# Mutating a minibinder against a glyoxalase superfamily enzyme

The target was a glyoxalase superfamily enzyme, possibly 3-demethylubiquinone-9 3-methyltransferase or one domain of it.

Target sequence: MQKITPFLWFDDNAEEAVAFYRTLFKDSCVDSVMPGSGGKAMGLSFTLEGQSFMALNGGPVYQLTPAFSMYVNCETQEEVDRYWSALGEGGKEQRCGWLVDRFGLSWQIIPKSLSAMLQDSDCVRAARVMQAMMTMGRIDIAALQAAFDGA

Starting binder sequence: GDDDDDDDEEAAERELQMAVLKKMQFIVDFIEDEFPDDEEIRRLAAEARRIMRRILDLMDDGDDDNDEVIRDLQRRLSAVLRRLYRLFARRERR

Backbone model:
């Protein structure tokens, strides 16, 4: 177990959420389940892409908020599109690569190239990329590149 | 088997159980504090606390023969908590 483990609060659908995340992040497993009644676990631990998590079915006392989010580094537009489409289904697409999935967890689906473009030493290029990004929900790498290049 | 993988799995399971039980103690206290005069909530909270105390005592004992009893108690705790959550949701919506 890592020294710091994110602990996610779900109302009653933690197993569904985790099963869904595992379809998207293939290097993943359920590490342990604390069973409960009525086919619902009390809690579980799981791993996605080397990061350990715990989750519980804690009822409606707390709700997940965008104050915490899962930042997904994407290499390609195909990865951006795949995660965006899947995680956004039944949830709420937001701006600048943000979305809230149908289980209430917030995500940022971000191509690695965006960070480099925003940190470019030419502040005019970085500003154009920022402006382009601010008009997006799902990040379009080609549109960011065009803004970066001055098109 | 009796290899290091079994020990690691058992330790991970116990860590999850402890973390979840601590959160359940918090949840029960929170719900009762929100509706301190609700007799049904108070009764269910007391039952949940009794079950959690029994589970913690058995886990502290460390006897593998307790595993089945602990699982039965966890199932009962889950049922009590689900009722408590439904009451909380109904009371909050008023």
């Amino acid at each position: 177990m890592q020294k710091i483990t994110p602990f996610l609060w779900f109302d009653d659908n933690a197993e569904e959420a985790v099963a869904f995340y595992r379809t998207l992040f293939k290097d993943s497993c359920v590490d342990s389940v604390m069973p409960g009644s009525g086919g619902k676990a009390m809690g579980l631990s799981f791993t996605l892409e080397g990061q350990s998590f715990m989750a519980l079915n804690g009822g409606p006392v707390y709700q997940l908020t965008p104050a915490f989010s899962m930042y997904v580094n994407c290499e390609t537009q195909e990865e951006v599109d795949r995660y965006w489409s899947a995680l956004g289904e039944g949830g709420k697409e937001q701006r600048c690569g943000w979305l809230v999935d149908r289980f209430g967890l917030s995500w940022q689906i971000i191509p690695k190239s965006l960070s480099a473009m925003l940190q470019d030493s030419d502040c005019v290029r970085a500003a154009r990329v920022m402006q382009a990004m601010m008009t997006m929900g799902r990040i379009d790498i080609a549109a960011l590149q065009a803004a970066f290049d001055g098109a | 088997g009796d290899d290091d993988d079994d020990d690691d799995e058992e330790a991970a399971e116990r860590e999850l159980q402890m973390a979840v039980l601590k959160k359940m103690q918090f949840i029960v206290d929170f719900i009762e504090d929100e509706f301190p005069d609700d007799e049904e909530i108070r009764r269910l909270a007391a039952e949940a606390r009794r079950i959690m105390r029994r589970i913690l005592d058995l886990m502290d004992d460390g006897d593998d023969d307790n595993d089945e009893v602990i699982r039965d108690l966890q199932r009962r705790l889950s049922a009590v908590l689900r009722r408590l959550y439904r009451l909380f949701a109904r009371r909050e919506r008023r």

All structures and binding effects described here were predicted by calculation, and none was measured.

## Round 1: E15->D, L16->V, M24->L, A79->N

In the starting design, the first baseline, E15 touched target M1 and M54, L16 covered target S32, V33, G43 and L44, M24 met target M42, and A79's backbone hydrogen-bonded to target S37. The variant ranked about level and was set aside. D15 and V16 reached less of the target while L24 added target L56, so losses and gains may have cancelled.

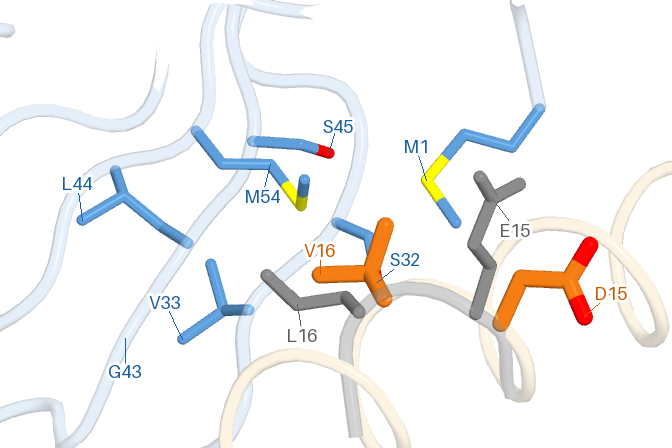
L16->V and E15->D near target M1, S32 and M54, with old side chains gray, new ones orange and target residues blue. Here and below, any dashes link polar atoms that lie close in one sampled model; some don't hold up in repeat predictions, and the text doesn't count them.

## Round 2: E13->I, L16->P, K23->R

E13 grazed target S32, L16 lay across the target's strands, and K23 rested against target F7 and L56. The calculation strongly disfavored this set. R23 kept lysine's partners, but P16 touched only target S32 and M54. Proline, lacking a backbone NH, may also have distorted helix 1.

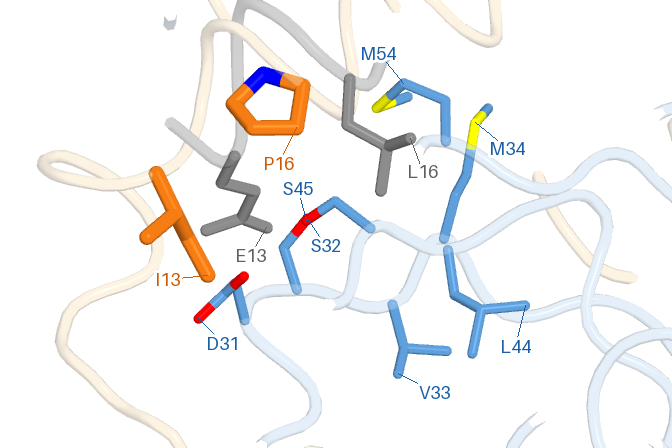
L16->P and E13->I beside target S32, V33 and M54.

## Round 3: E13->L, L21->Q, I31->V, Y85->R

E13 was peripheral, whereas L21 contacted target M34, I31 target V61, and Y85 the target's G58–P60 loop. The variant ranked far worse. Q21 and V31 lost their partners and R85 retained only target G59, suggesting that nonpolar contact had thinned in several places at once.

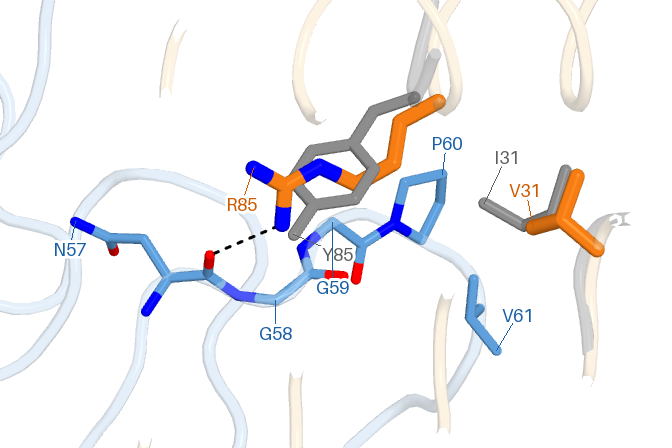
Y85->R and I31->V at the target's N57–V61 segment.

## Round 4: F26->L, R75->E, R82->I

F26 leaned on target W9 and Y62, R75 touched target G36, and R82 brushed target S37. The ranking hardly moved, and the baseline stayed. L26 and I82 made no lasting contact, E75 added target S37, and two hydrogen bonds to that serine disappeared. Those losses were apparently affordable.

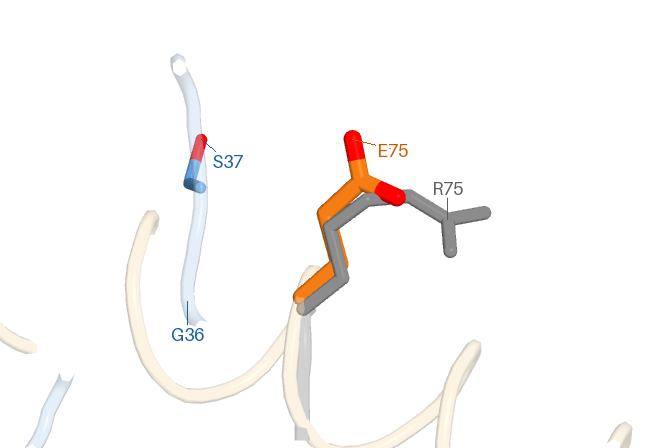
R75->E beside target G36 and S37.

## Round 5: I31->F, R75->S, A79->H, R82->D

I31 sat against target V61, while R75, A79 and R82 faced target G36 and S37. The calculation was essentially indifferent, so nothing was kept. F31 still met target V61, and the other three stayed near target S37. This edge seemed to tolerate quite different charges.

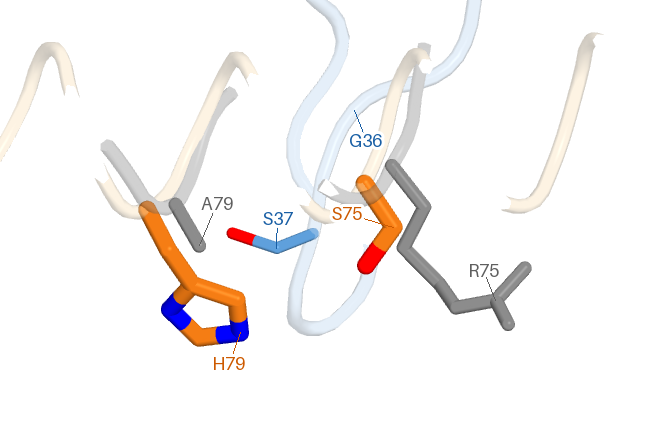
R75->S and A79->H near target G36 and S37.

## Round 6: K23->A, F30->D, F88->W

K23 contacted target F7 and L56, F30 target V61, and F88 target P60 and V61. The variant ranked better and became the baseline. A23 and W88 kept those partners, D30 hydrogen-bonded to target Y62, and binder V20 and M24 now reached target L56. Removing a long, charged side chain from a hydrophobic patch may have let helix 1 settle, though the new bond or larger ring could equally have helped.

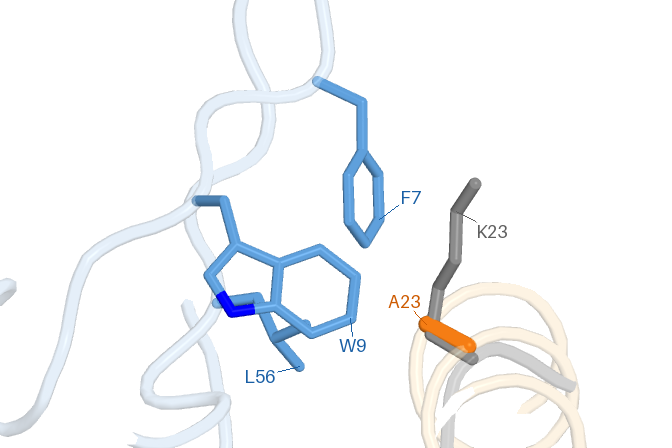
K23->A near target F7, W9 and L56.

## Round 7: R71->D, Q74->S, R82->K

R71 had no stable partner, Q74 touched target M34, and R82 by now bonded to the backbone of target S37. The calculation favored these mutations, and all were carried forward. D71, S74 and the neighboring R75 gained target P35, while K82 added another hydrogen bond to target S37. Shorter side chains plausibly let helix 3 approach the proline.

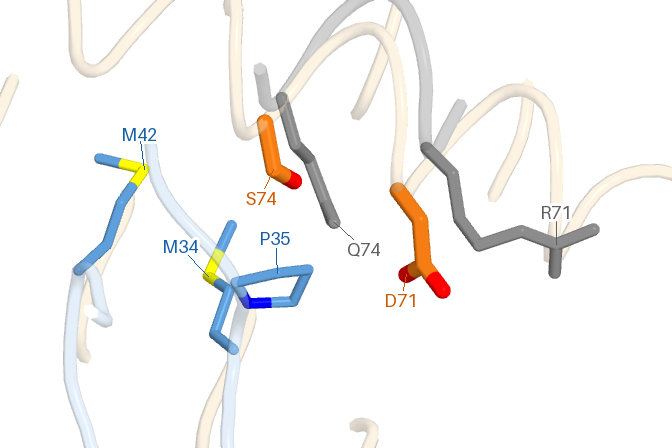
Q74->S and R71->D near target M34, P35 and M42.

## Round 8: V20->Q, S78->T, L81->A

V20 nestled among target M34, M42 and L56, S78 bonded to target S37, and L81 skimmed target M42. This combination ranked worse. Q20 actually touched more residues and bonded to the backbone of target A55, T78 kept its hydrogen bonds, and A81 lost contact. Burying a polar amide may have cost more than the extra contacts returned.

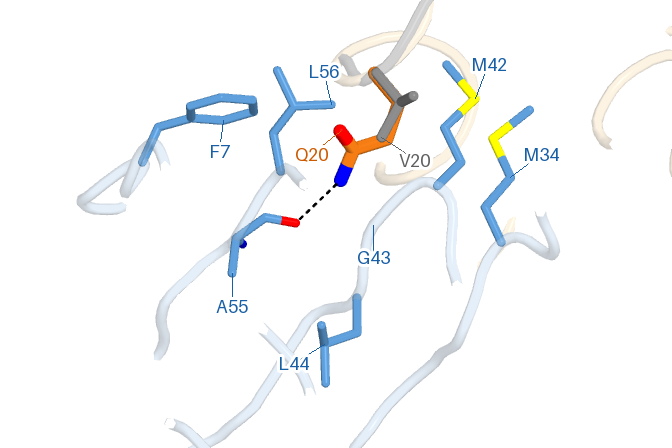
V20->Q among target F7, M34, M42, A55 and L56.

## Round 9: L16->F, F26->L, D30->E, M59->L

L16 covered a patch including target V33, L44 and M54, F26 and D30 engaged target Y62, and M59 lay outside the interface. The result was a near tie, leaving the baseline unchanged. F16 added target M34 and S45, but L26 and E30 only grazed target Y62, perhaps offsetting any gain.

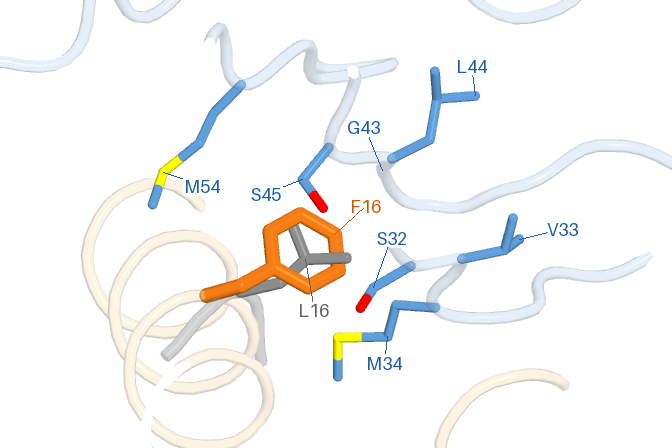
L16->F over target S32–M34, G43–S45 and M54.

## Round 10: L21->G, F26->Y, D30->L

L21 touched target M34, F26 rested on target Y62, and D30 hydrogen-bonded to that tyrosine. The calculation disfavored the variant by a wide margin. Y26 made its own bond to target Y62, but L30 lost the original one and G21 lost its contact. Glycine may also have loosened the helix.

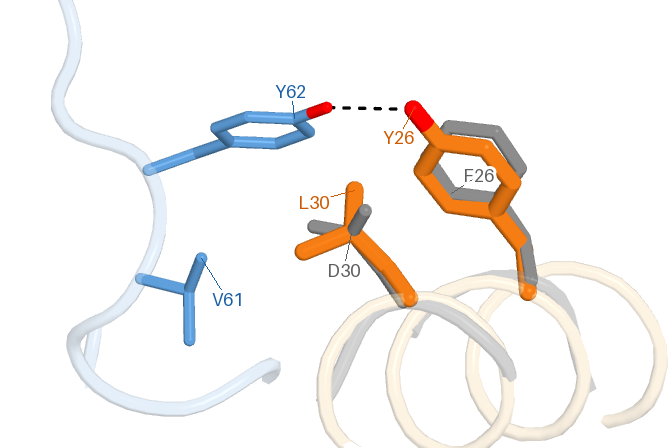
D30->L and F26->Y beside target V61 and Y62.

## Round 11: M18->K, I27->L, D64->P, Y85->N

M18 and D64 had no steady partners, I27 met target W9, V61 and Y62, and Y85 lay along target G58–P60, bonding to the G58 backbone. The variant ranked better and took over as baseline. N85 preserved that bond with a smaller side chain, L27 kept target W9 and V61, and binder D30 fitted closer against target Y62. The contacts did not clearly explain the gain, and K18 or P64 may have acted through the binder's fold.

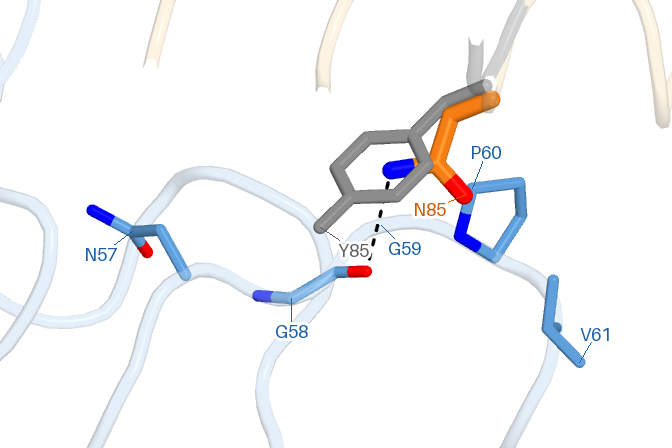
Y85->N beside the target's N57–V61 segment.

## Round 12: L21->V, L27->F, S74->Y

L21 contacted target M34, L27 target W9 and V61, and S74 target P35. These mutations ranked far worse. V21 fell short of its partner and, although F27 held its contacts, binder I31 lost target V61. Y74 added target M34 and M42, but the two new rings may have crowded the interface.

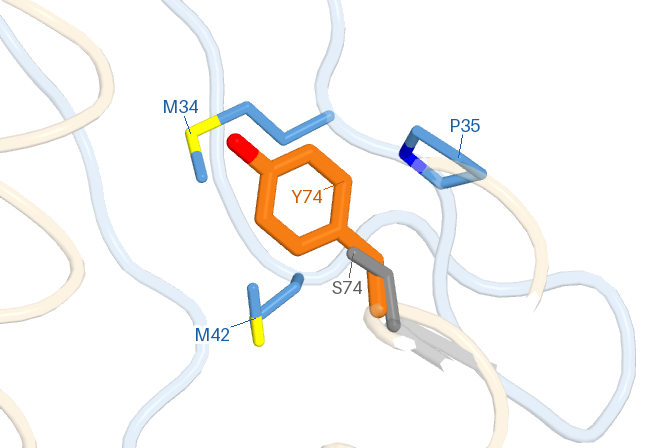
S74->Y near target M34, P35 and M42.

## Round 13: D30->W, D71->I, L77->I, L81->V

D30 bonded to target Y62, D71 touched target P35, and L77 and, faintly, L81 met target M42. The calculation disfavored the set. I71 and I77 kept their partners, V81 lost contact, and W30 traded the hydrogen bond for target V61. That trade, or added beta-branching in helix 3, could have been responsible.

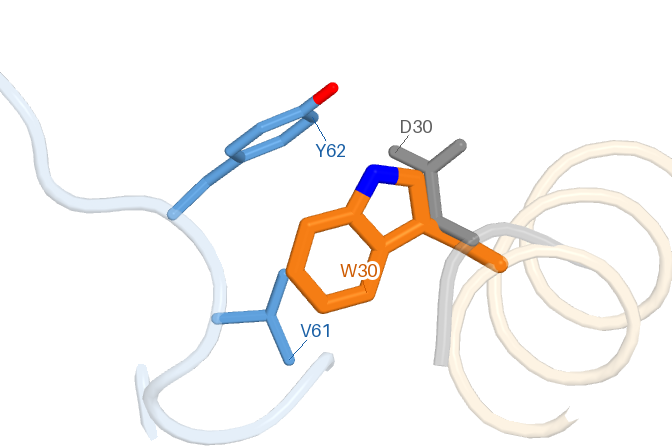
D30->W beside target V61 and Y62.

## Round 14: V20->D, F26->I, A79->V

V20 sat against target M34 and M42, F26 met target Y62, and A79 brushed target S37. The ranking was far worse. D20 touched only target L56, I26 drew away from the tyrosine, and binder L16 lost much of its patch. As with glutamine, a polar group at position 20 probably suited this hydrophobic surface poorly.

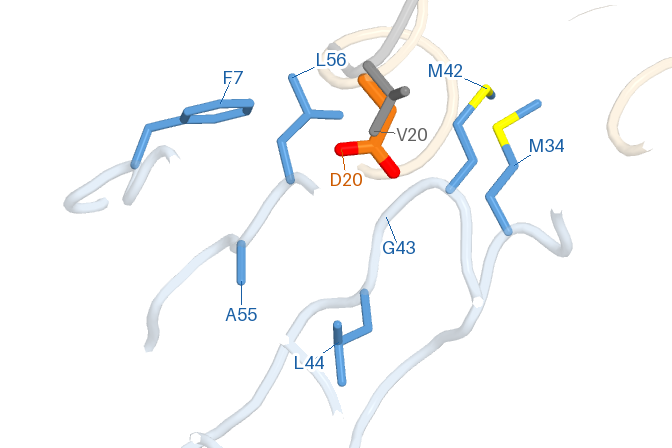
V20->D among target F7, M34, M42 and L56.

## Round 15: L16->E, L21->K, D30->H

L16 and L21 made nonpolar contacts on the target's strands, and D30 bonded to target Y62. The variant was heavily disfavored by the calculation. It could not be placed reliably on the target, so its contacts were unknown. Charging both leucine positions was a plausible cause.

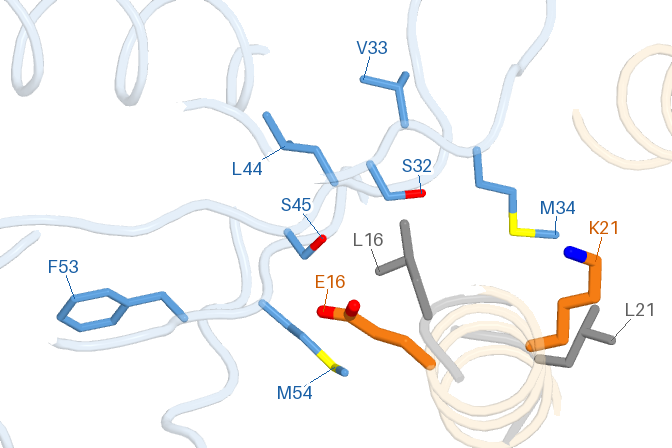
L16->E and L21->K near target V33, M34 and L44, with the variant superposed on the baseline's pose.

## Round 16: A23->W, F26->Y, I31->Y, W88->D

A23 faced target F7, F26 target Y62, I31 target V61, and W88 target P60 and V61. This set ranked far worse. No trustworthy binding arrangement was predicted. Tryptophan may not have fitted where alanine sat, and aspartate would have removed the ring covering the target's loop.

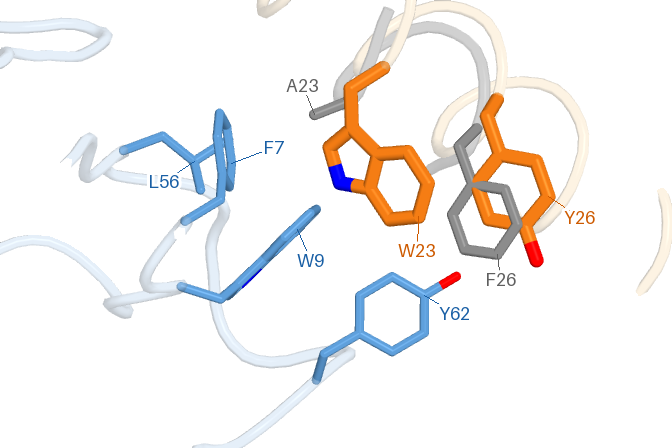
A23->W and F26->Y near target F7, W9, L56 and Y62, with the variant overlaid on the baseline's pose.

## Round 17: Q17->F, F26->L, R49->Y

Q17 touched target M34, F26 met target Y62, and R49 was away from the interface. The variant ranked much the same and was not adopted. F17 added target P35 while L26 slipped from target Y62. Leucine at 26 had now appeared in three neutral rounds, suggesting that the ring was dispensable.

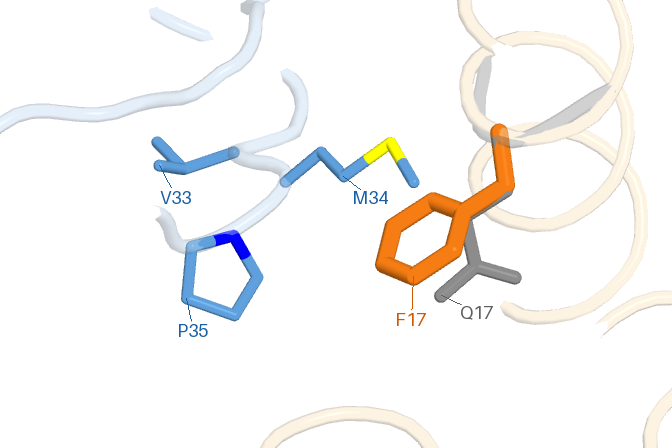
Q17->F beside target V33, M34 and P35.

## Round 18: Q17->M, S74->E, W88->F

Q17 contacted target M34, S74 target P35, and W88 target P60 and V61. The calculation disfavored these mutations. M17 kept its partner, but F88 lost target P60, E74 shifted to target M34, and binder D71 and R75 lost target P35. The longer glutamate may have undone helix 3's close approach.

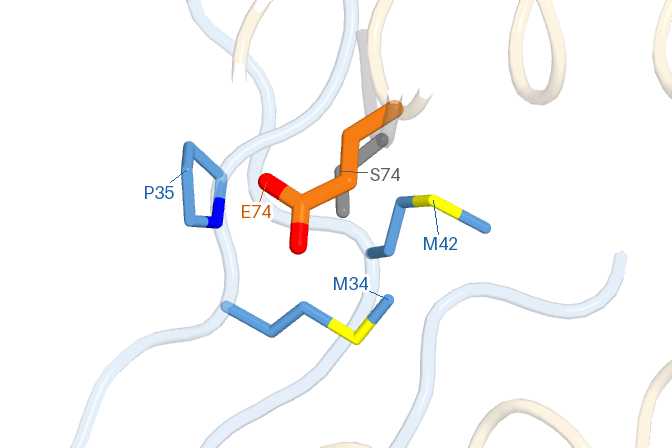
S74->E near target M34, P35 and M42.

## The final design and what the target wants

The best design came from round 11 and combined the mutations of rounds 6, 7 and 11. It ranked far better than the start, with a confidently predicted interface.

Final binder sequence: GDDDDDDDEEAAERELQKAVLKAMQFLVDDIEDEFPDDEEIRRLAAEARRIMRRILDLMDDGDPDNDEVIDDLSRRLSAVLKRLNRLWARRERR

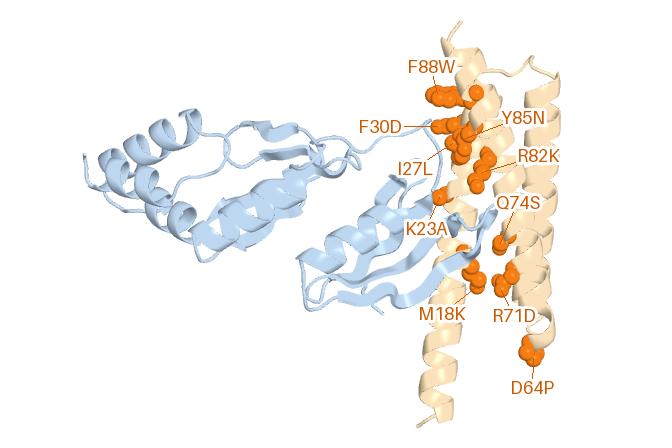
The final complex, with the target pale blue, the binder pale orange and side chains differing from the start shown as orange spheres.

Because mutations always came in groups, preferences at single positions remained inferences. On helix 1, the predictions favored hydrophobic side chains at 16, 20, 21 and 24 over the target's strands, especially target M34, M42 and M54. Every variant replacing L21 ranked far worse. They also favored a small residue at 23 against target F7, leucine at 27 against target W9 and V61, and aspartate at 30 bonding to target Y62.

On helix 3, they favored short D71 and S74 beside target P35, S78 and K82 bonding to target S37, N85 bonding to the backbone of target G58, and W88 covering target P60 and V61.

The predictions argued against proline or charge at 16, polar groups at 20, shortening or charging L21, tryptophan at 23, long side chains at 74 and aspartate at 88. Extra contacts alone did not ensure a better ranking.